# Mutating a nanobody against YjcQ

The target is the YjcQ protein from Bacillota: MSAKETMDIIFQILERLEKAMDEEQFNWEKEISHEALDISETRWTLIIEMMEENNLIKGLNIDRGAKGDISISIHSPRIRLQGLNFLIENSQTAKVINAAKLLKDTVPGL

The starting nanobody, numbered sequentially along its chain: QVQLQESGGGLVQPGGSLRLSCAASGTILSDNVVGWYRQAPGKERELVASILRTGTKLYAESVEGRFTISRDNVKNTLYLQMNSLKPEDTAMYYCRDRSRDSWGQGTQVTVSS

In silico complex, binder last:
């Protein structure tokens, strides 16, 4: 699995959490589990850790035991402001805007 | 044919402990994503705890620090150790093998003074 494919999974998680901001109930198991995302359990755990460590999401407590065993407590997964900014910066709309900005900077008077 | 048989439920006072067991046949629990779910009257069934194939344990917020999920691979049995029980833990508890999409019949846990 490529870095692009991993970023696509991060986007899917953030998009599903963003859509859930209007909902009183969010079924994380149905929406963002490793089964829901069709990825390995190992990759899912790593992605969740990276997202939590980089303040993209909250509502998960990750505990590593002395033997390397992992426990994750699911409180209420929520998108953080930095996760919203991450979505905006890496969206298809952001790619078009950034390309337009680059073109404007390269061609005077645009 | 997958069969999951829960046991260990009962009536217990607040602050008490129970240990639920789920004996499995027709499936190997250590190869699968397995867990415990519960359903209180009038509420939807919710995940309590599960173990992924990697051994990673997942817990609902409501049971964090109080419940411990474990698996005995020799006996092919899933356990839920429930400590510091509260009236809110009153529910029918179900064992599930998510990989085989199989459920047990449930065991009742009632926490009342």
């Amino acid at each position: 699995m490529s870095a692009k494919e991993t970023m696509d999974i991060i986007f899917q998680i953030l998009e599903r959490l963003e859509k859930a901001m209007d909902e009183e109930q969010f079924n994380w198991e149905k929406e963002i589990s490793h089964e829901a995302l069709d990825i390995s359990e190992t990759r899912w755990t790593l992605i969740i850790e990276m997202m939590e460590e980089n303040n993209l999401i909250k509502g998960l407590n990750i505990d590593r035991g002395a033997k390397g065993d992992i426990s994750i407590s699911i409180h209420s997964p929520r998108i953080r402001l930095q996760g919203l900014n991450f979505l905006i910066e890496n969206s298809q709309t952001a790619k078009v805007i950034n390309a337009a900005k680059l073109l404007k900077d390269t061609v005077p008077g645009l | 044919q997958v069969q999951l048989q829960e046991s260990g439920g009962g009536l217990v006072q607040p602050g008490g402990s129970l240990r639920l067991s789920c004996a499995a046949s027709g499936t190997i629990l250590s190869d699968n994503v397995v867990g415990w779910y519960r359903q209180a009257p009038g509420k939807e069934r919710e995940l309590v705890a599960s173990i992924l194939r990697t051994g990673t344990k997942l817990y609902a917020e409501s049971v964090e620090g109080r419940f411990t999920i474990s698996r005995d691979n020799v006996k092919n049995t899933l356990y839920l150790q429930m400590n510091s029980l509260k009236p809110e833990d009153t529910a029918m508890y179900y064992c599930r093998d998510r990989s085989r999409d199989s459920w047990g019949q449930g065991t009742q846990v009632t926490v009342s003074s």

Every structure and outcome here is a computed prediction, not a laboratory measurement.

## 1. R53L

R53, in the binder's CDR2, lies against target E41, forming a salt bridge and a backbone hydrogen bond with it. R53L yields a binder predicted to grip the target less firmly than its parent, the starting design. The mutant cannot be placed reliably, so its contacts are unknown. Leucine has no charge to offer the glutamate, which may explain the loss.

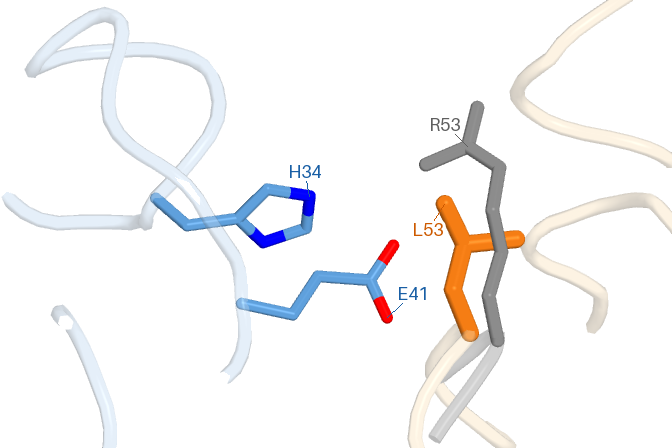
R53L laid onto the parent's pose near target H34 and E41, with the old side chain gray, the new one orange and target residues blue. Only one of the repeated predictions is pictured each time, with dashes for its possible hydrogen bonds; the text goes by what most predictions agree on, which may be fewer bonds.

## 2. R53I

The same arginine, paired with target E41, now becomes isoleucine. This variant is predicted to engage the target less strongly than the parent, and its position is again uncertain. Two differently shaped hydrophobic residues fare alike, suggesting that nonpolar bulk is a poor substitute for arginine beside this acid.

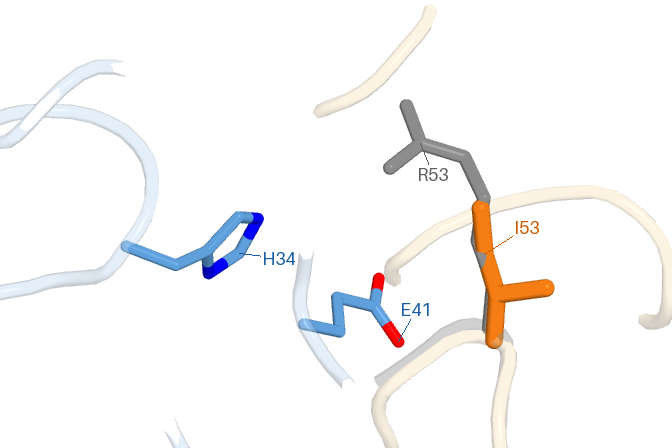
R53I beside target H34 and E41.

## 3. L58I

L58, in CDR2, rests against target W44 and I72. In this model, L58I appears to leave the binder better at binding. Isoleucine keeps W44 and trades I72 for target W28 and I74, while binder R98 settles against target E35. Branching closer to the backbone probably fits this hydrophobic patch better without adding volume. This design becomes the parent.

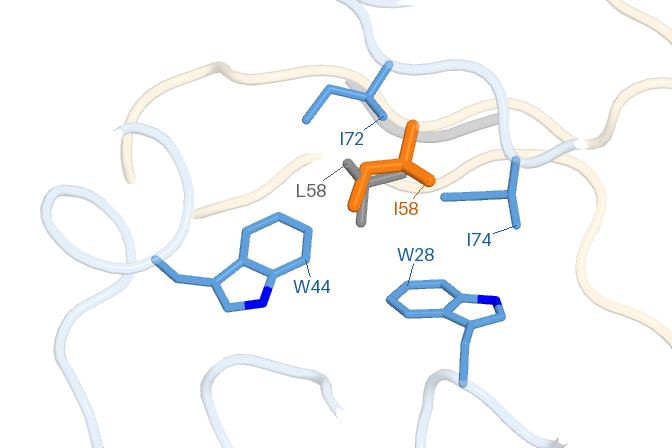
L58I among target W28, W44, I72 and I74.

## 4. T56S

T56, in CDR2, contacts target I70 and I72. With T56S, predicted binding drops sharply, and no dependable arrangement of the complex emerges. Serine keeps the hydroxyl but lacks the methyl group, so that small nonpolar surface is likely what the target's isoleucines need. Threonine's branching may also help keep the backbone extended.

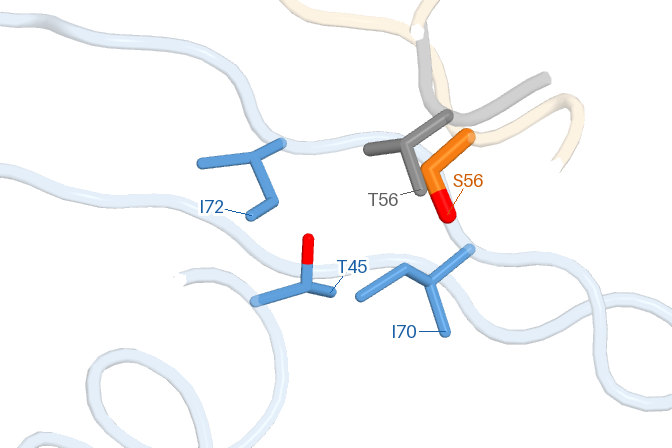
T56S near target T45, I70 and I72.

## 5. K57H

K57, in CDR2, makes backbone-to-backbone hydrogen bonds with target I70 and I72, as neighboring strands do in a sheet. After K57H, the modelled interface is plausibly less stable. Histidine keeps those bonds and leans on target S71, so the contacts do not explain the decline.

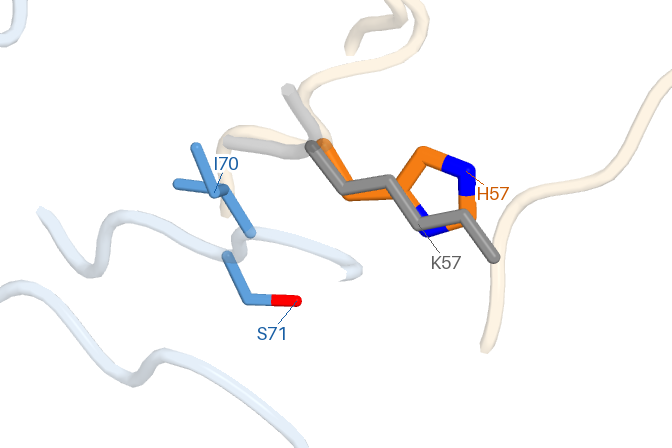
K57H beside target I70 and S71.

## 6. G55R

G55, in CDR2, only grazes target I70. G55R yields a binder expected to hold the target less firmly than the parent. Arginine also just brushes I70 and finds no new partner. Glycine can adopt backbone angles that strain other residues, and the loop may depend on that freedom.

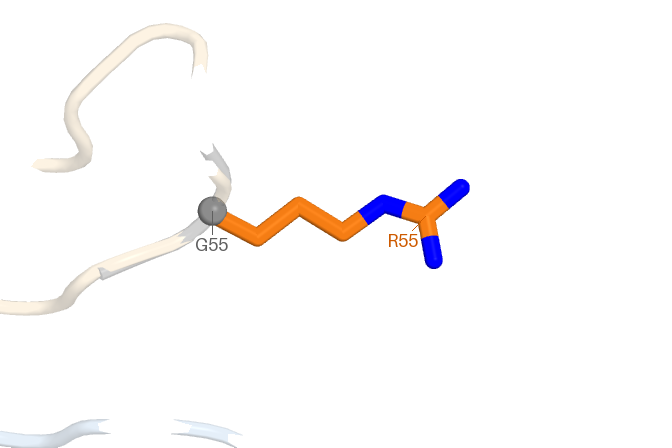
G55R, with no target residue close enough to be drawn.

## 7. G55D and R98Y

This design changes both G55, at the fringe of target I70, and CDR3 residue R98, which lies against target E29 and E35 and forms salt bridges with them. The double mutant is predicted to engage the target far less strongly than the parent, and it has no reliable placement. Tyrosine cannot form salt bridges, and aspartate removes the glycine while adding negative charge near an acidic surface. Either mutation could be responsible.

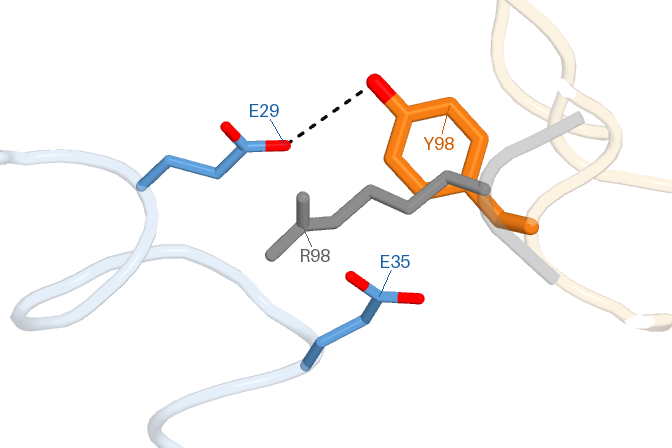
R98Y, one of the two mutations, near target E29 and E35.

## 8. V33A

V33, in CDR1, makes only glancing contact with target H34 and E41. In this model, V33A appears to leave the binder much better at binding. Alanine skims the same residues and target E35. Elsewhere, binder R96 gains a salt bridge with target E29, while R98 sits less snugly against E35. The benefit is probably indirect, with a smaller side chain giving the surrounding charged groups room to pair. The mutation is carried forward.

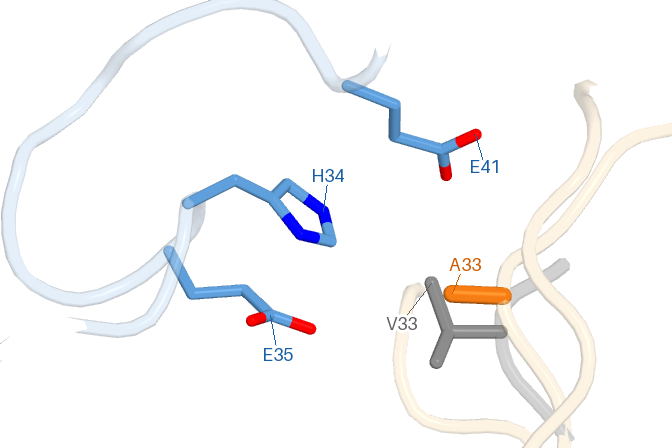
V33A near target H34, E35 and E41.

## 9. T56V and Y59F

In CDR2, T56 sits against target I70 and I72, and Y59 pairs its backbone with target I72 and I74. When T56V and Y59F are made together, predicted binding goes up. Both new residues keep the old contacts. Valine resembles threonine with a methyl in place of the hydroxyl, which should suit the isoleucines and agrees with the serine result. Phenylalanine also sheds a hydroxyl, however, and neither mutation is tested alone, so the credit cannot be divided. Both enter the parent.

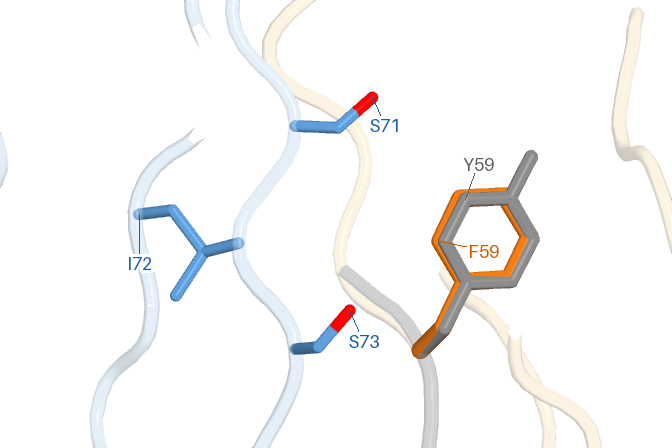
Y59F, one of the two mutations, alongside target S71, I72 and S73.

## 10. I58W

Binder I58 nestles among target W28, W44 and I74. After I58W, the modelled interface is plausibly far less stable. Tryptophan keeps those neighbors and reaches target S33. Binder V56 now touches target T45, and binder E64 meets target H75, but binder E61 loses its hydrogen bond to that histidine. The large ring probably pushes the surrounding interface out of its preferred fit, despite the added contact.

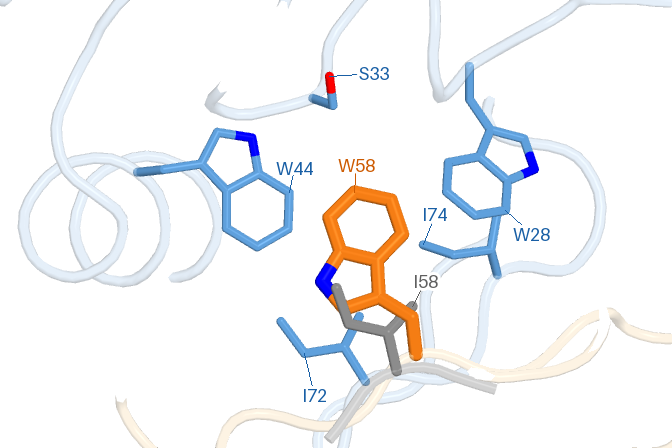
I58W among target W28, S33, W44, I72 and I74.

## 11. K57T

Binder K57 holds target I70 and I72 through its backbone. K57T yields a binder predicted to grip the target about as firmly as the parent. Threonine preserves the backbone pairing and adds a hydrogen bond to target S71. Lysine's charge thus seems dispensable, and the new bond may merely replace one with water. The parent keeps K57.

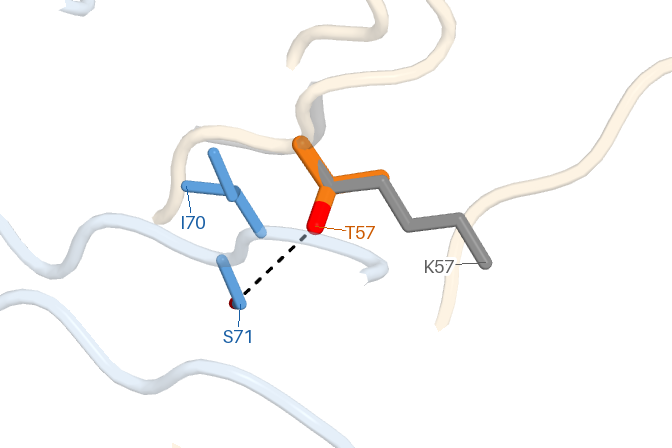
K57T beside target I70 and S71.

## 12. L52R and R96G

L52, in CDR2, lies against target E41 and W44, while R96, in CDR3, forms a salt bridge with target E29. The variant carrying L52R and R96G is predicted to engage the target much less strongly than the parent, and where it would sit is unclear. Glycine gives up the salt bridge, and arginine puts a charge into a hydrophobic contact with W44. Both are plausible costs, which this design cannot separate.

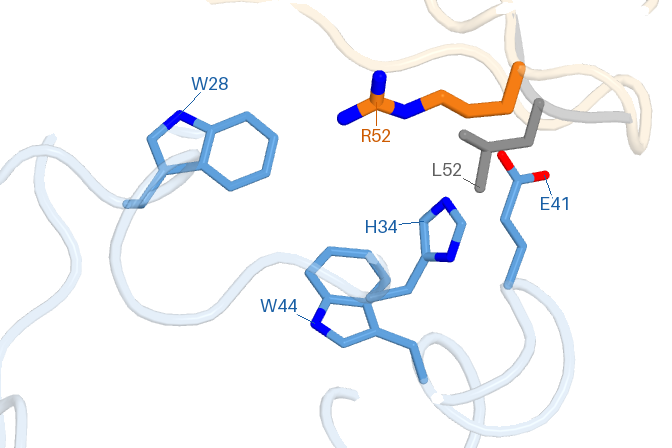
L52R, one of the two mutations, near target W28, H34, E41 and W44.

## 13. A33R

Binder A33 lightly touches target H34, E35 and E41. In this model, A33R appears to leave the binder far worse at binding. Arginine brushes those residues plus target W28, E29 and S33 without forming a salt bridge, and binder R96 loses its bridge to E29. Even among acids, a positive side chain seems unhelpful where there is too little room for it.

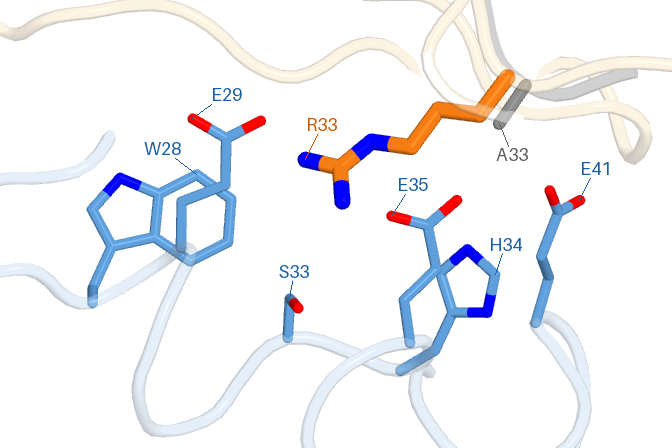
A33R near target W28, E29, S33, H34, E35 and E41.

## 14. K57H

K57H returns, now in a parent that has gained A33, V56 and F59, where K57 still pairs its backbone with target I70 and I72. Predicted binding goes down. As before, histidine retains the pairing and touches target S71. The contacts give no clear cause, but the repeat suggests a cost specific to histidine, since threonine is tolerated.

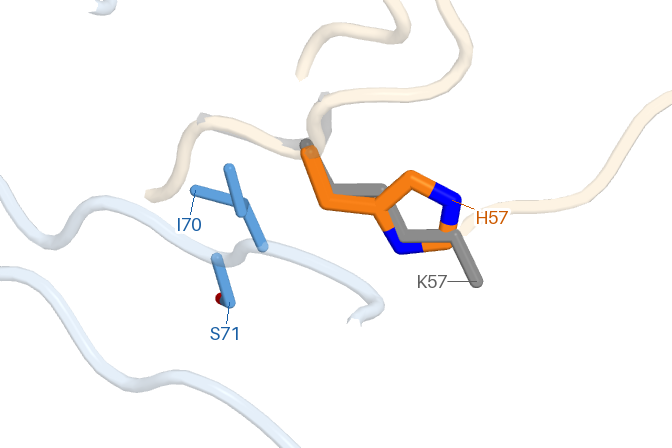
K57H in the later parent, beside target I70 and S71.

## 15. L52F

Binder L52 contacts target E41 and W44. After L52F, the modelled interface is plausibly about as stable as before. Phenylalanine keeps both contacts and reaches target H34. Binder K57 and I58 pick up target S71 and I72, respectively, while binder R98 loses its salt bridge to target E29. The site seems to accept a larger hydrophobic residue, with gains and losses perhaps cancelling. L52 stays.

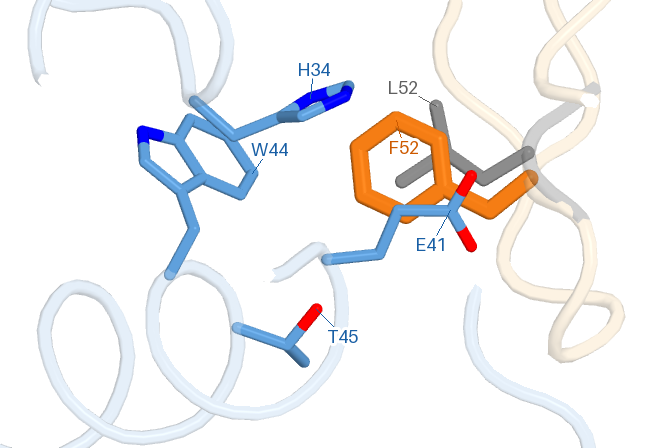
L52F near target H34, E41, W44 and T45.

## 16. I58Y

Tyrosine now replaces binder I58, between target W28, W44 and I74. I58Y yields a binder expected to grip the target far less firmly than the parent, with no trustworthy picture of the complex. Taken with tryptophan, this suggests that the patch favors a compact aliphatic side chain over a large ring, even though it contains aromatic residues itself.

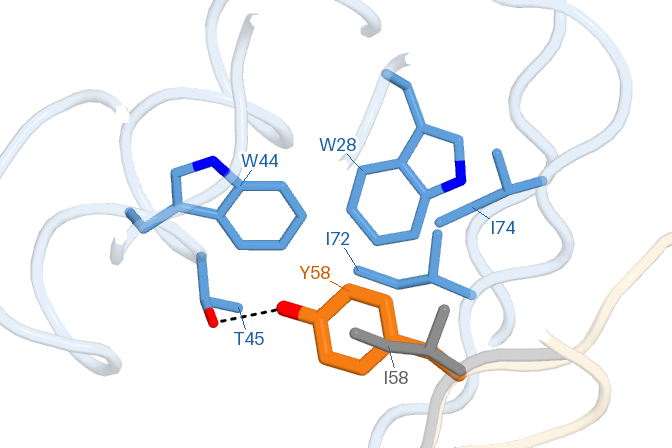
I58Y among target W28, W44, T45, I72 and I74.

## 17. T54A

T54, in CDR2, makes a hydrogen bond involving backbone with target E41. The T54A variant is predicted to engage the target much less strongly than the parent. Alanine hardly reaches E41, which instead gains a backbone hydrogen bond with binder A33. Although alanine has the same backbone atoms, threonine's side chain may be needed to hold the loop in position around the glutamate.

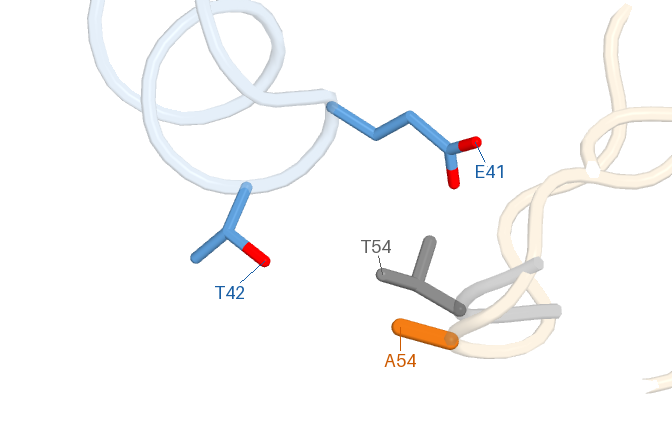
T54A beside target E41 and T42.

## 18. A33Q

Binder A33, just within reach of target H34, E35 and E41, becomes glutamine. In this model, A33Q appears to leave the binder much worse at binding. Glutamine hydrogen-bonds to H34, but the salt bridge from binder R96 to target E29 disappears. That bridge is also absent with valine or arginine at position 33, which points to size as the likely problem.

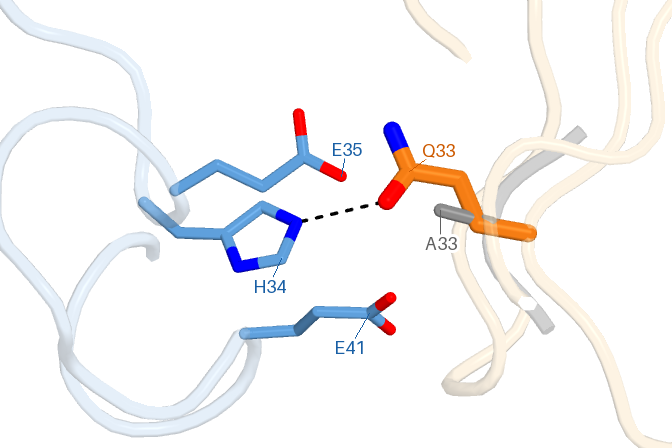
A33Q near target H34, E35 and E41.

## 19. R98N

Binder R98 forms salt bridges with target E29 and E35. With R98N, predicted binding falls. Asparagine manages a hydrogen bond to E29 but loses E35. A short, neutral side chain apparently cannot replace a long, positive one that spans both acids.

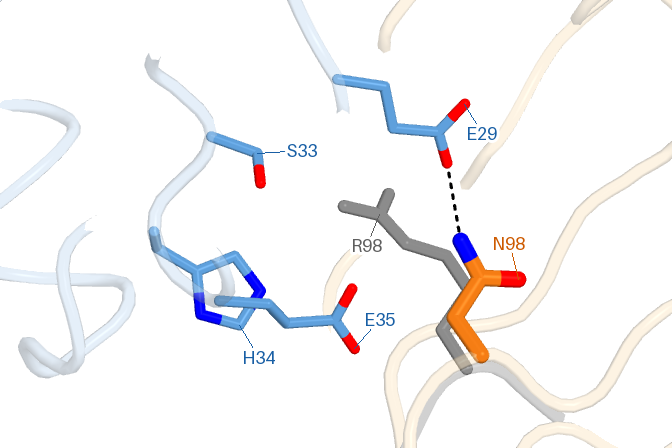
R98N near target E29, S33, H34 and E35.

## What this target wants from a binder

The best design is design 9, which carries V33A, T56V, L58I and Y59F. It has a confidently modelled interface and is predicted to bind far better than the starting nanobody.

Its sequence is: QVQLQESGGGLVQPGGSLRLSCAASGTILSDNAVGWYRQAPGKERELVASILRTGVKIFAESVEGRFTISRDNVKNTLYLQMNSLKPEDTAMYYCRDRSRDSWGQGTQVTVSS

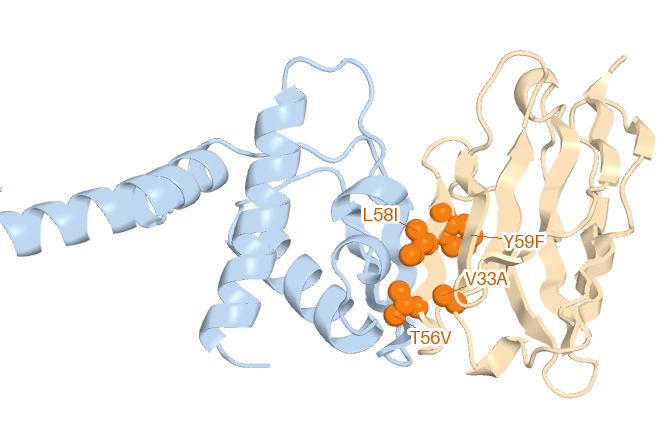
The final complex, with the target pale blue, the binder pale orange and the side chains that differ from the start as orange spheres.

The predictions favor a binder that pairs its backbone with the target's I70 to I74 strand, here through K57, F59 and E61. Position 57 accepts lysine or threonine but fares worse with histidine. Framework residues flank this core: L47 meets target W28, Y37 hydrogen-bonds to target E29, and E61 and E64 hydrogen-bond to target H75, though none of these is tested by mutation.

Hydrophobic contacts appear to need a close fit. Isoleucine is favored at binder position 58, against target W28, W44 and I74. Position 56 suits a small branched residue against target I70 and I72, with valine favored in combination with F59. Position 52 takes leucine or phenylalanine beside target W44.

Facing target E29 and E35, the predictions favor arginines at binder positions 96 and 98, with a small alanine at 33 that seems to leave room for R96 to pair. Around target E41, they favor keeping the loop of R53, T54 and G55.

They argue against large side chains at binder position 33, large rings at 58, aliphatic replacements at 53, trimming the side chain at 54 or 56, and losing the charge at 98. An added contact is not enough by itself, since several mutations gain one while predicted binding stays level or falls.